Student: The target is a bacterial DUF5519 family protein, with this sequence: MSNLKLNLVTALERIPGITHQPWPERDDGFSTIHFHDREIAHFHNFNEIDLRLGRRLIKQEKLTPPTDSIHHPKRSANSQFLEMRFTQTQDIQRIVHLVKLLTGMAGA

The starting nanobody, numbered sequentially along its chain, is: QVQLVESGGALVQPGGSLRLSCAASGFTVSDVPTRWYRQAPGKEREWVAGMPTDPDDKSYEDSVKGRFTISRDDARNTVYLQMNSLKPEDTAVYYCNVLIRREYWGQGTQVTVSS

Co-folded model of the target and the binder:
């Protein structure tokens, strides 16, 4: 597990109701993030996360996916999912903020 | 209560096709990752296919890529495994699995590929 993914998972698990579920059969960095009983995100690899944010939050935060996506090159503009890359600490902080907005924990 | 029931296992000739079903209750299949595993006699259980809540993120074990397709029917709360071009080495008990806070398993369905 890369240091960046570990840091992001650690920060996310501090949000009440958030758990990380490893997929030990996978060696490519795939794993899932849950809020209570629901999957709300999963990692494609050690530097990419796919977030189930819903269309309203994606539009509100003016989020756009990477233009060179490998996993979702044809993803609809109406998708409830947003792919994000994280290569530095600021990216981690941004992802944590979005998850807090999604779970209603913004400002907590 | 979470419950998973697999069905559709059968004896089939090499090159044939089967569709396995996993009927779910106690949760909504579109809200959680769903997976298929298999266990052949004398071997460890191995992961076959997985689908997070975005069905575009399906993934497969290398030996089944291009032959097997995981899918779901949200109206029936059911997960499927379509198996094409079956080979004798696909002979196994097939299990569905969900990731909620922990893993839940069905009892399995037997698939036998033999001439």
């Amino acid at each position: 597990m890369s240091n960046l993914k570990l840091n992001l998972v650690t920060a996310l698990e501090r949000i009440p109701g958030i758990t990380h579920q490893p997929w030990p059969e996978r060696d490519d960095g795939f794993s899932t993030i849950h809020f209570h009983d629901r999957e709300i995100a999963h990692f494609h690899n050690f530097n990419e996360i796919d977030l189930r944010l819903g269309r309203r939050l994606i539009k509100q935060e003016k989020l756009t996916p990477p233009t060179d996506s490998i996993h979702h090159p044809k993803r609809s503009a109406n998708s409830q999912f947003l792919e994000m890359r994280f290569t530095q600490t600021q990216d981690i902080q941004r992802i944590v903020h979005l998850v807090k907005l999604l779970t209603g924990m913004a400002g907590a | 209560q979470v419950q998973l029931v697999e069905s559709g296992g059968a004896l089939v000739q090499p090159g044939g096709s089967l569709r396995l079903s996993c009927a779910a209750s106690g949760f909504t299949v579109s809200d959680v990752p769903t997976r298929w595993y298999r266990q052949a006699p004398g071997k460890e259980r191995e992961w076959v296919a997985g689908m997070p809540t975005d069905p575009d993120d399906k993934s497969y074990e290398d030996s089944v890529k291009g032959r097997f397709t995981i899918s779901r029917d949200d109206a029936r709360n059911t997960v499927y495994l379509q198996m094409n071009s079956l080979k004798p080495e696909d002979t196994a008990v097939y299990y569905c699995n969900v990731l909620i806070r922990r893993e839940y398993w069905g009892q399995g369905t037997q698939v036998t590929v033999s001439s």

Tutor: Every structure and every effect on binding here is a computational prediction, not an experimental measurement.

Student: What does T53H do in the nanobody's CDR2?

Tutor: It scores below the starting sequence. The threonine rests against the target's E39 and hydrogen bonds to it through the backbone. With histidine the complex cannot be placed reliably, so the cause is unclear. That backbone bond needs no particular side chain, but the ring may fit its surroundings poorly.

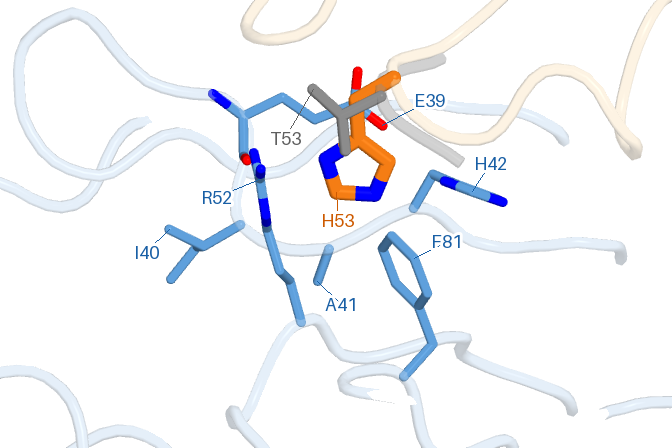
T53H near the target's E39, H42 and F81, with the old side chain gray, the new one orange and target residues blue. These views use one predicted model apiece and draw its polar contacts as dashes; the discussion ignores those that don't recur across predictions.

Student: What about R35E, in CDR1?

Tutor: The calculation disfavors it. The arginine lies against the target's W23 and forms a salt bridge with its E25. No trustworthy pose emerges for the mutant, but glutamate would give up that pairing and could put two negative charges together.

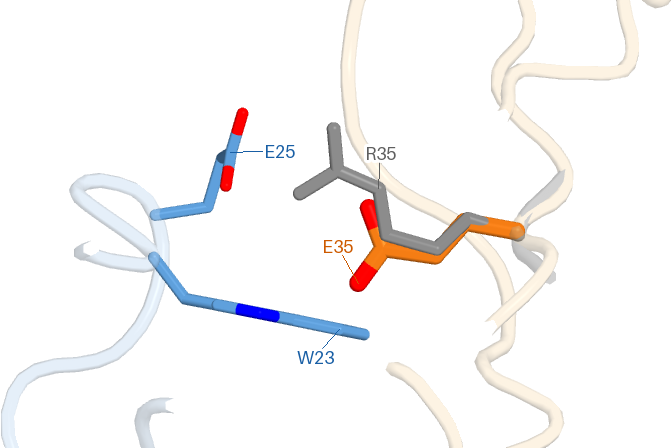
R35E, overlaid on the earlier design's pose, beside the target's W23 and E25.

Student: And tryptophan at two positions, R35W/D57W?

Tutor: Predicted binding is reduced, and the pose is uncertain. Besides removing R35, this replaces D57 in CDR2, which hydrogen bonds to the target's H42, H44 and H72. A bulky indole seems a poor substitute for a small carboxylate among histidines, though either mutation could be responsible.

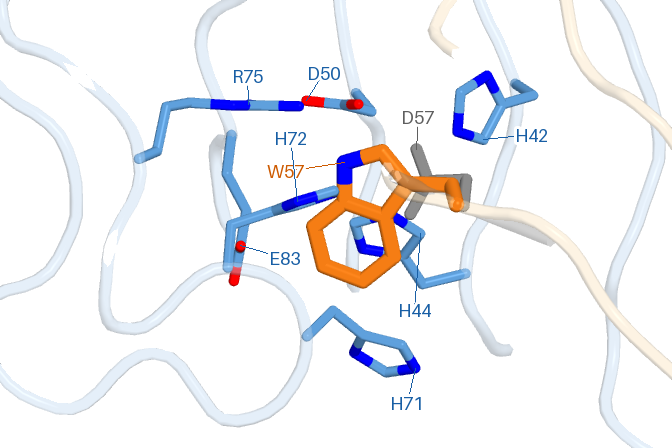
D57W, overlaid on the earlier design's pose, near the target's H42, H44 and H72.

Student: How does S30N/D57Q fare?

Tutor: This design also scores below the parent sequence, which is still the starting one. S30 in CDR1 only grazes the target's R52, so D57 has more to lose. Glutamine is longer and neutral and may not reproduce the histidine bonds, but there is no dependable pose, and the two mutations cannot be separated.

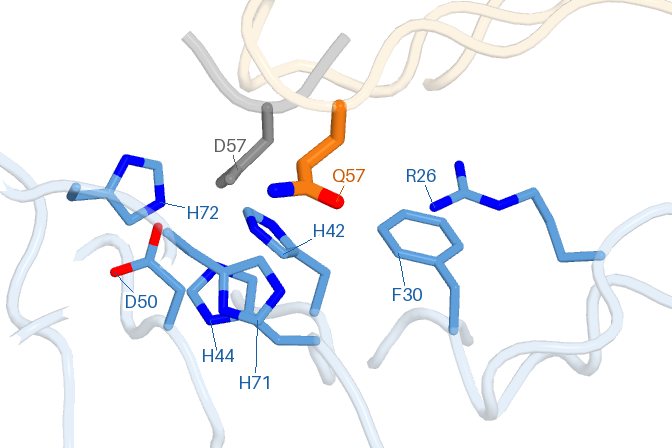
D57Q with the target's H42, H44, D50 and H72.

Student: What happens with D56E, in CDR2?

Tutor: The modelled interface improves. Aspartate hardly reaches the target's H72, whereas glutamate lies against it and makes a hydrogen bond. The extra methylene seems to supply the needed reach while keeping the charge. D56E joins the parent sequence.

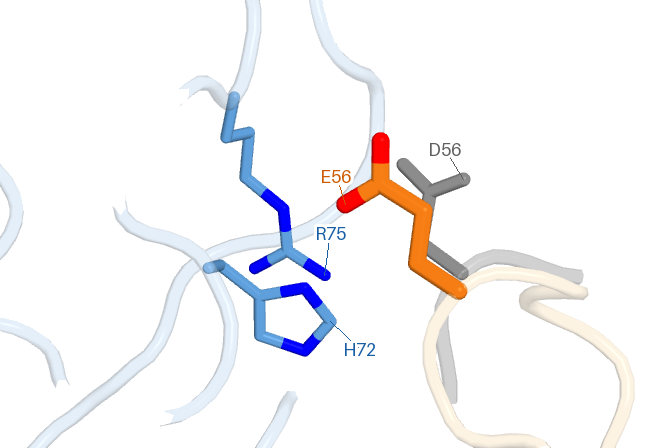
D56E beside the target's H72 and R75.

Student: What comes of P33F/L99A?

Tutor: It is strongly disfavored by the calculation, and the nanobody has no well-defined placement. P33 in CDR1 nestles among the target's W23, T32, H34 and E39, while L99 in CDR3 covers the target's Q21 and W23. Phenylalanine may crowd the first site and alanine leave the second underfilled.

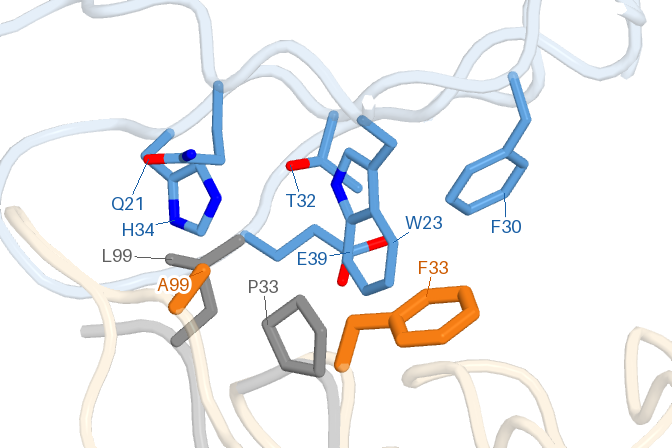
P33F/L99A among the target's Q21, W23, T32, H34 and E39.

Student: And R35F on its own?

Tutor: Predicted binding is greatly reduced, with no reliable pose. In the current parent, R35 touches the target's W23 but shows no salt bridge, so a broken ion pair is not the whole explanation. Since glutamate and tryptophan also appear in disfavored designs, I infer that a long, flexible, positive side chain suits this spot.

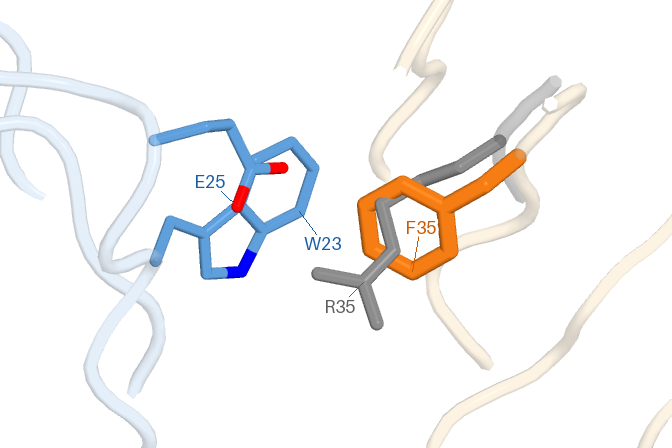
R35F next to the target's W23 and E25.

Student: What about P33F/E56D?

Tutor: It scores far below the parent sequence, again without a settled pose. It undoes the extension that reaches the target's H72 and removes the proline from its niche by the target's W23. P33F is common to two sharply disfavored designs, which makes it a suspect, although neither isolates it.

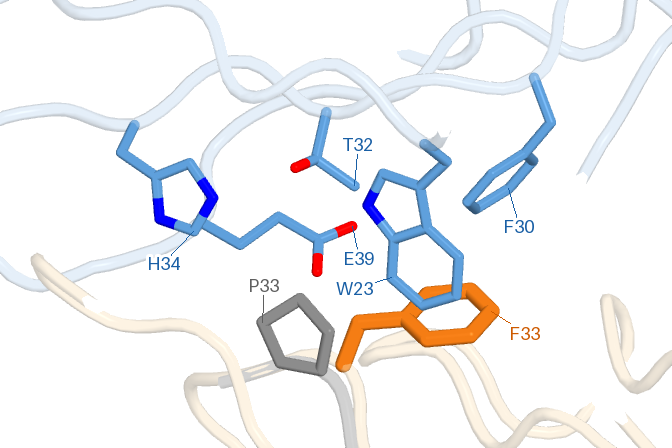
P33F with the target's W23, T32, H34 and E39.

Student: How does S30N/D57E turn out?

Tutor: It is computed to be unfavorable, and its geometry is uncertain. Glutamate keeps the charge of D57 but would shift the carboxylate relative to the target's H42, H44 and H72. Length may therefore matter here, though a contribution from S30N cannot be excluded.

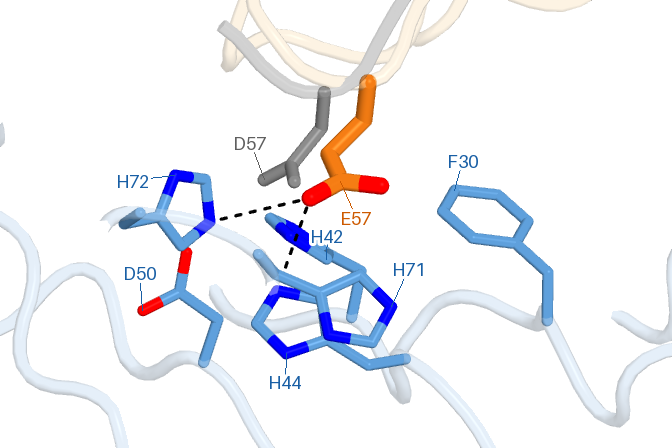
D57E near the target's H42, H44 and H72.

Student: What does T53N/L99I do?

Tutor: The modelled interface improves greatly. N53 keeps the backbone bond to the target's E39, adds hydrogen bonds to that residue's backbone and to the target's H42, and touches its F81. An amide can both donate and accept, which plausibly suits these partners. I99 retains the contacts with the target's Q21 and W23 and also reaches its H34. Elsewhere, the nanobody's S30 gains a backbone bond to the target's R52. The credit cannot be divided, and both mutations are carried forward.

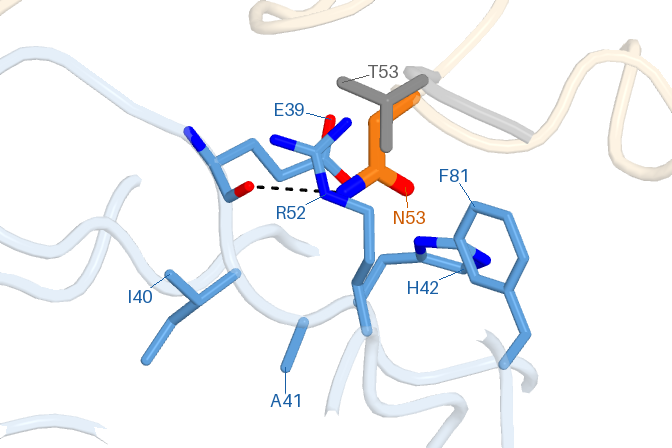
T53N with the target's E39, H42 and F81.

Student: And I100A, in CDR3?

Tutor: The calculation favors it, so it enters the parent sequence. Both isoleucine and alanine touch the target's D37, and the contacts do not explain the gain. Perhaps a large hydrophobic group is unhelpful beside a carboxylate that prefers water or polar partners.

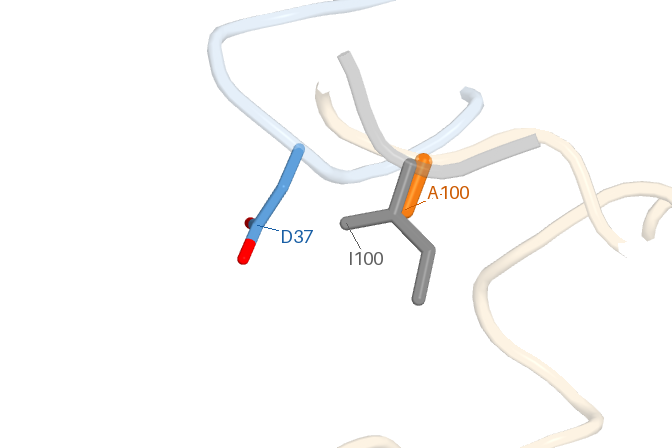
I100A beside the target's D37.

Student: What is the effect of P33R?

Tutor: The modelled interface deteriorates sharply. Arginine gains a salt bridge to the target's E39, a hydrogen bond to its H42 and contact with its F30, and the nanobody's R101 picks up backbone bonds. But the proline's contacts with the target's T32 and H34 vanish, and framework residues Y37 and W47 lose touch with the target's E25. As with phenylalanine, a large residue may disturb the seating, here at a cost the new bonds do not repay.

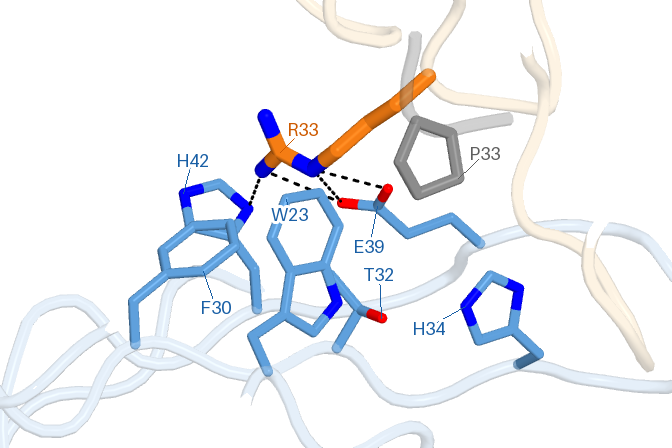
P33R among the target's W23, F30, T32, H34, E39 and H42.

Student: How about S30N/N53Y?

Tutor: It scores above the parent sequence, and both mutations are kept. N30 makes the same backbone bond to the target's R52 as serine. Y53 gives up asparagine's extra hydrogen bonds but keeps the original backbone bond to the target's E39. It spreads across the target's E39 to H42, D50, R52 and F81, hydrogen bonding to the D50 side chain and the backbone from D50 to R52. The nanobody's A100 and R101 also gain backbone bonds to the target's Q21.

Tyrosine is the likelier contributor, though it is not isolated. Given the histidine result, a ring alone seems insufficient, and the far-reaching hydroxyl may matter.

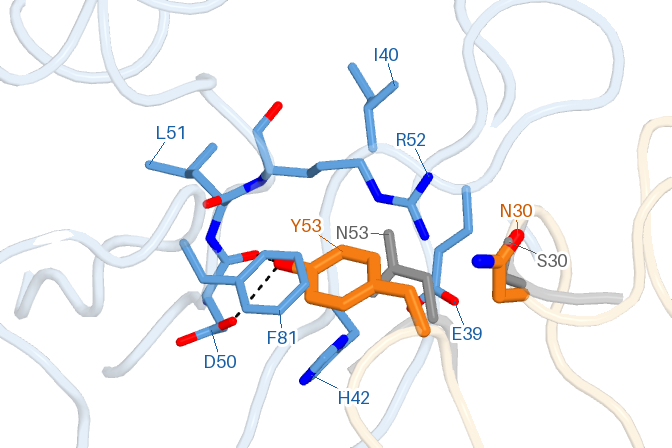
S30N/N53Y with the target's E39, H42, D50, L51, R52 and F81.

Student: What happens with D57G?

Tutor: Predicted binding is much reduced, and no credible pose remains. Glycine removes the side chain that engages the target's H42, H44 and H72, and may loosen the loop. This single mutation suggests that aspartate is valuable despite the like charge of the target's nearby D50.

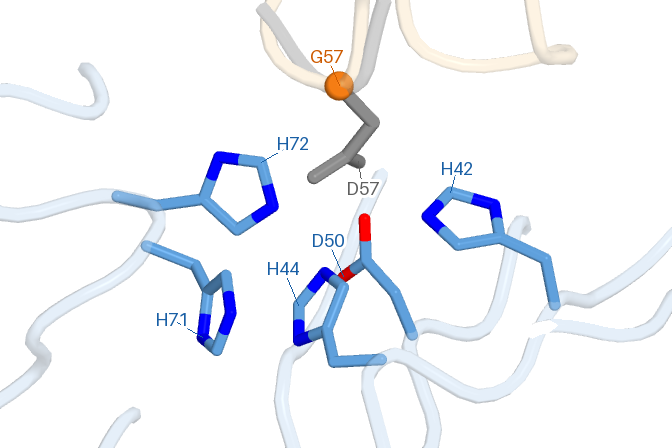
D57G near the target's H42, H44, D50 and H72.

Student: And D54Q, also in CDR2?

Tutor: It is computed to be highly unfavorable. D54 forms a salt bridge with the target's R75 and touches its H72 and F81. Glutamine still meets F81 and hydrogen bonds to the target's R75 and D50, but loses the ion pair and the H72 contact. The nanobody's Y53 also loses its bonds to the target's D50 side chain and L51 backbone, so the cost probably extends to this neighbor.

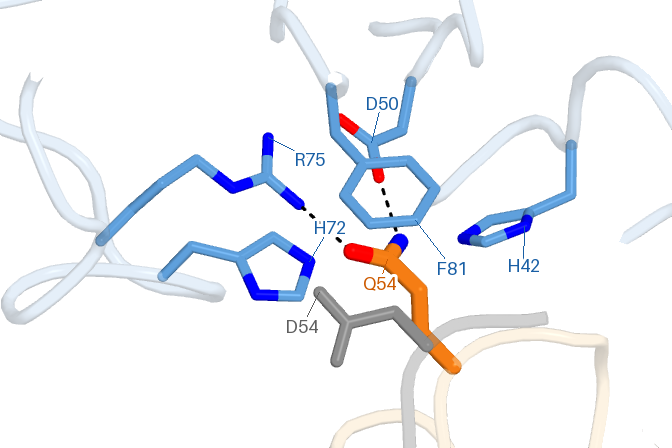
D54Q among the target's D50, H72, R75 and F81.

Student: What does V32A do in CDR1?

Tutor: Predicted binding is essentially unchanged, so the parent sequence keeps valine. Both residues only brush the target's D37 and E39, with alanine also skimming its H34. The nanobody's D31 loses close contact with the target's R38, apparently at little cost.

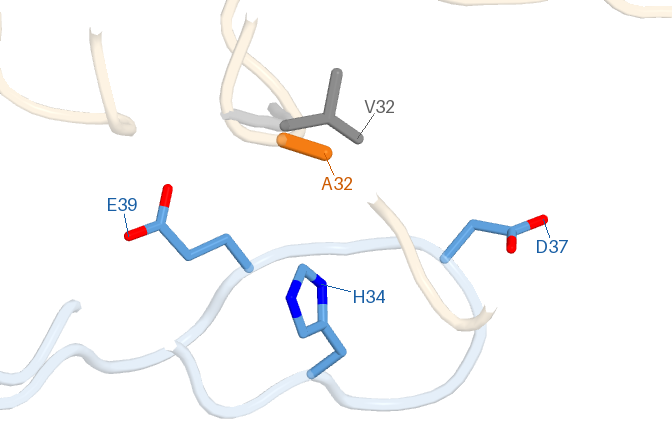
V32A near the target's H34, D37 and E39.

Student: Which design is best overall?

Tutor: The one carrying S30N/T53Y/D56E/L99I/I100A, which scores far above the start and has a confidently predicted interface: QVQLVESGGALVQPGGSLRLSCAASGFTVNDVPTRWYRQAPGKEREWVAGMPYDPEDKSYEDSVKGRFTISRDDARNTVYLQMNSLKPEDTAVYYCNVIARREYWGQGTQVTVSS

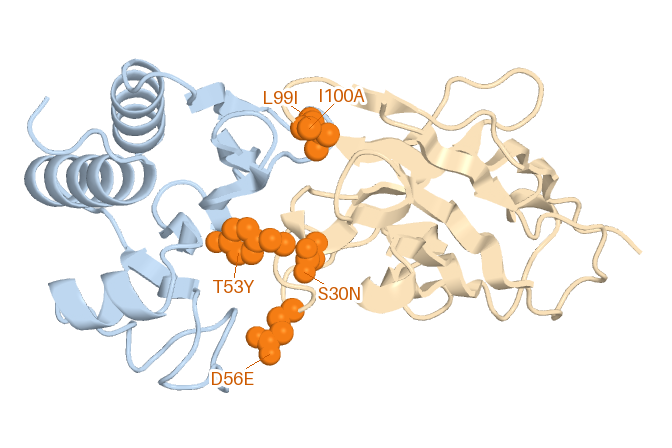
The whole final complex, with the target pale blue, the nanobody pale orange and side chains that differ from the start as orange spheres.

Student: So what does this target want from a binder?

Tutor: The predictions favor precisely placed acids in CDR2: aspartate at 57 for the target's H42, H44 and H72, aspartate at 54 for its R75, and the longer glutamate at 56 for its H72. At 53 they favor a design with tyrosine, spanning the target's E39 to H42 and bonding around its D50.

Around the target's W23, they favor compact proline at 33, arginine at 35 and an aliphatic residue such as isoleucine at 99. Alanine is preferred to isoleucine at 100, while 32 tolerates alanine or valine. The nanobody's D31 and R101 pair with the target's R38/R52 and D37 respectively, and framework Y37 and W47 meet its E25, although mutations never test these four.

The calculations argue against bulk at 33, acidic or aromatic residues at 35, neutralizing 54, replacing D57, and adding new bonds at the expense of the surrounding fit.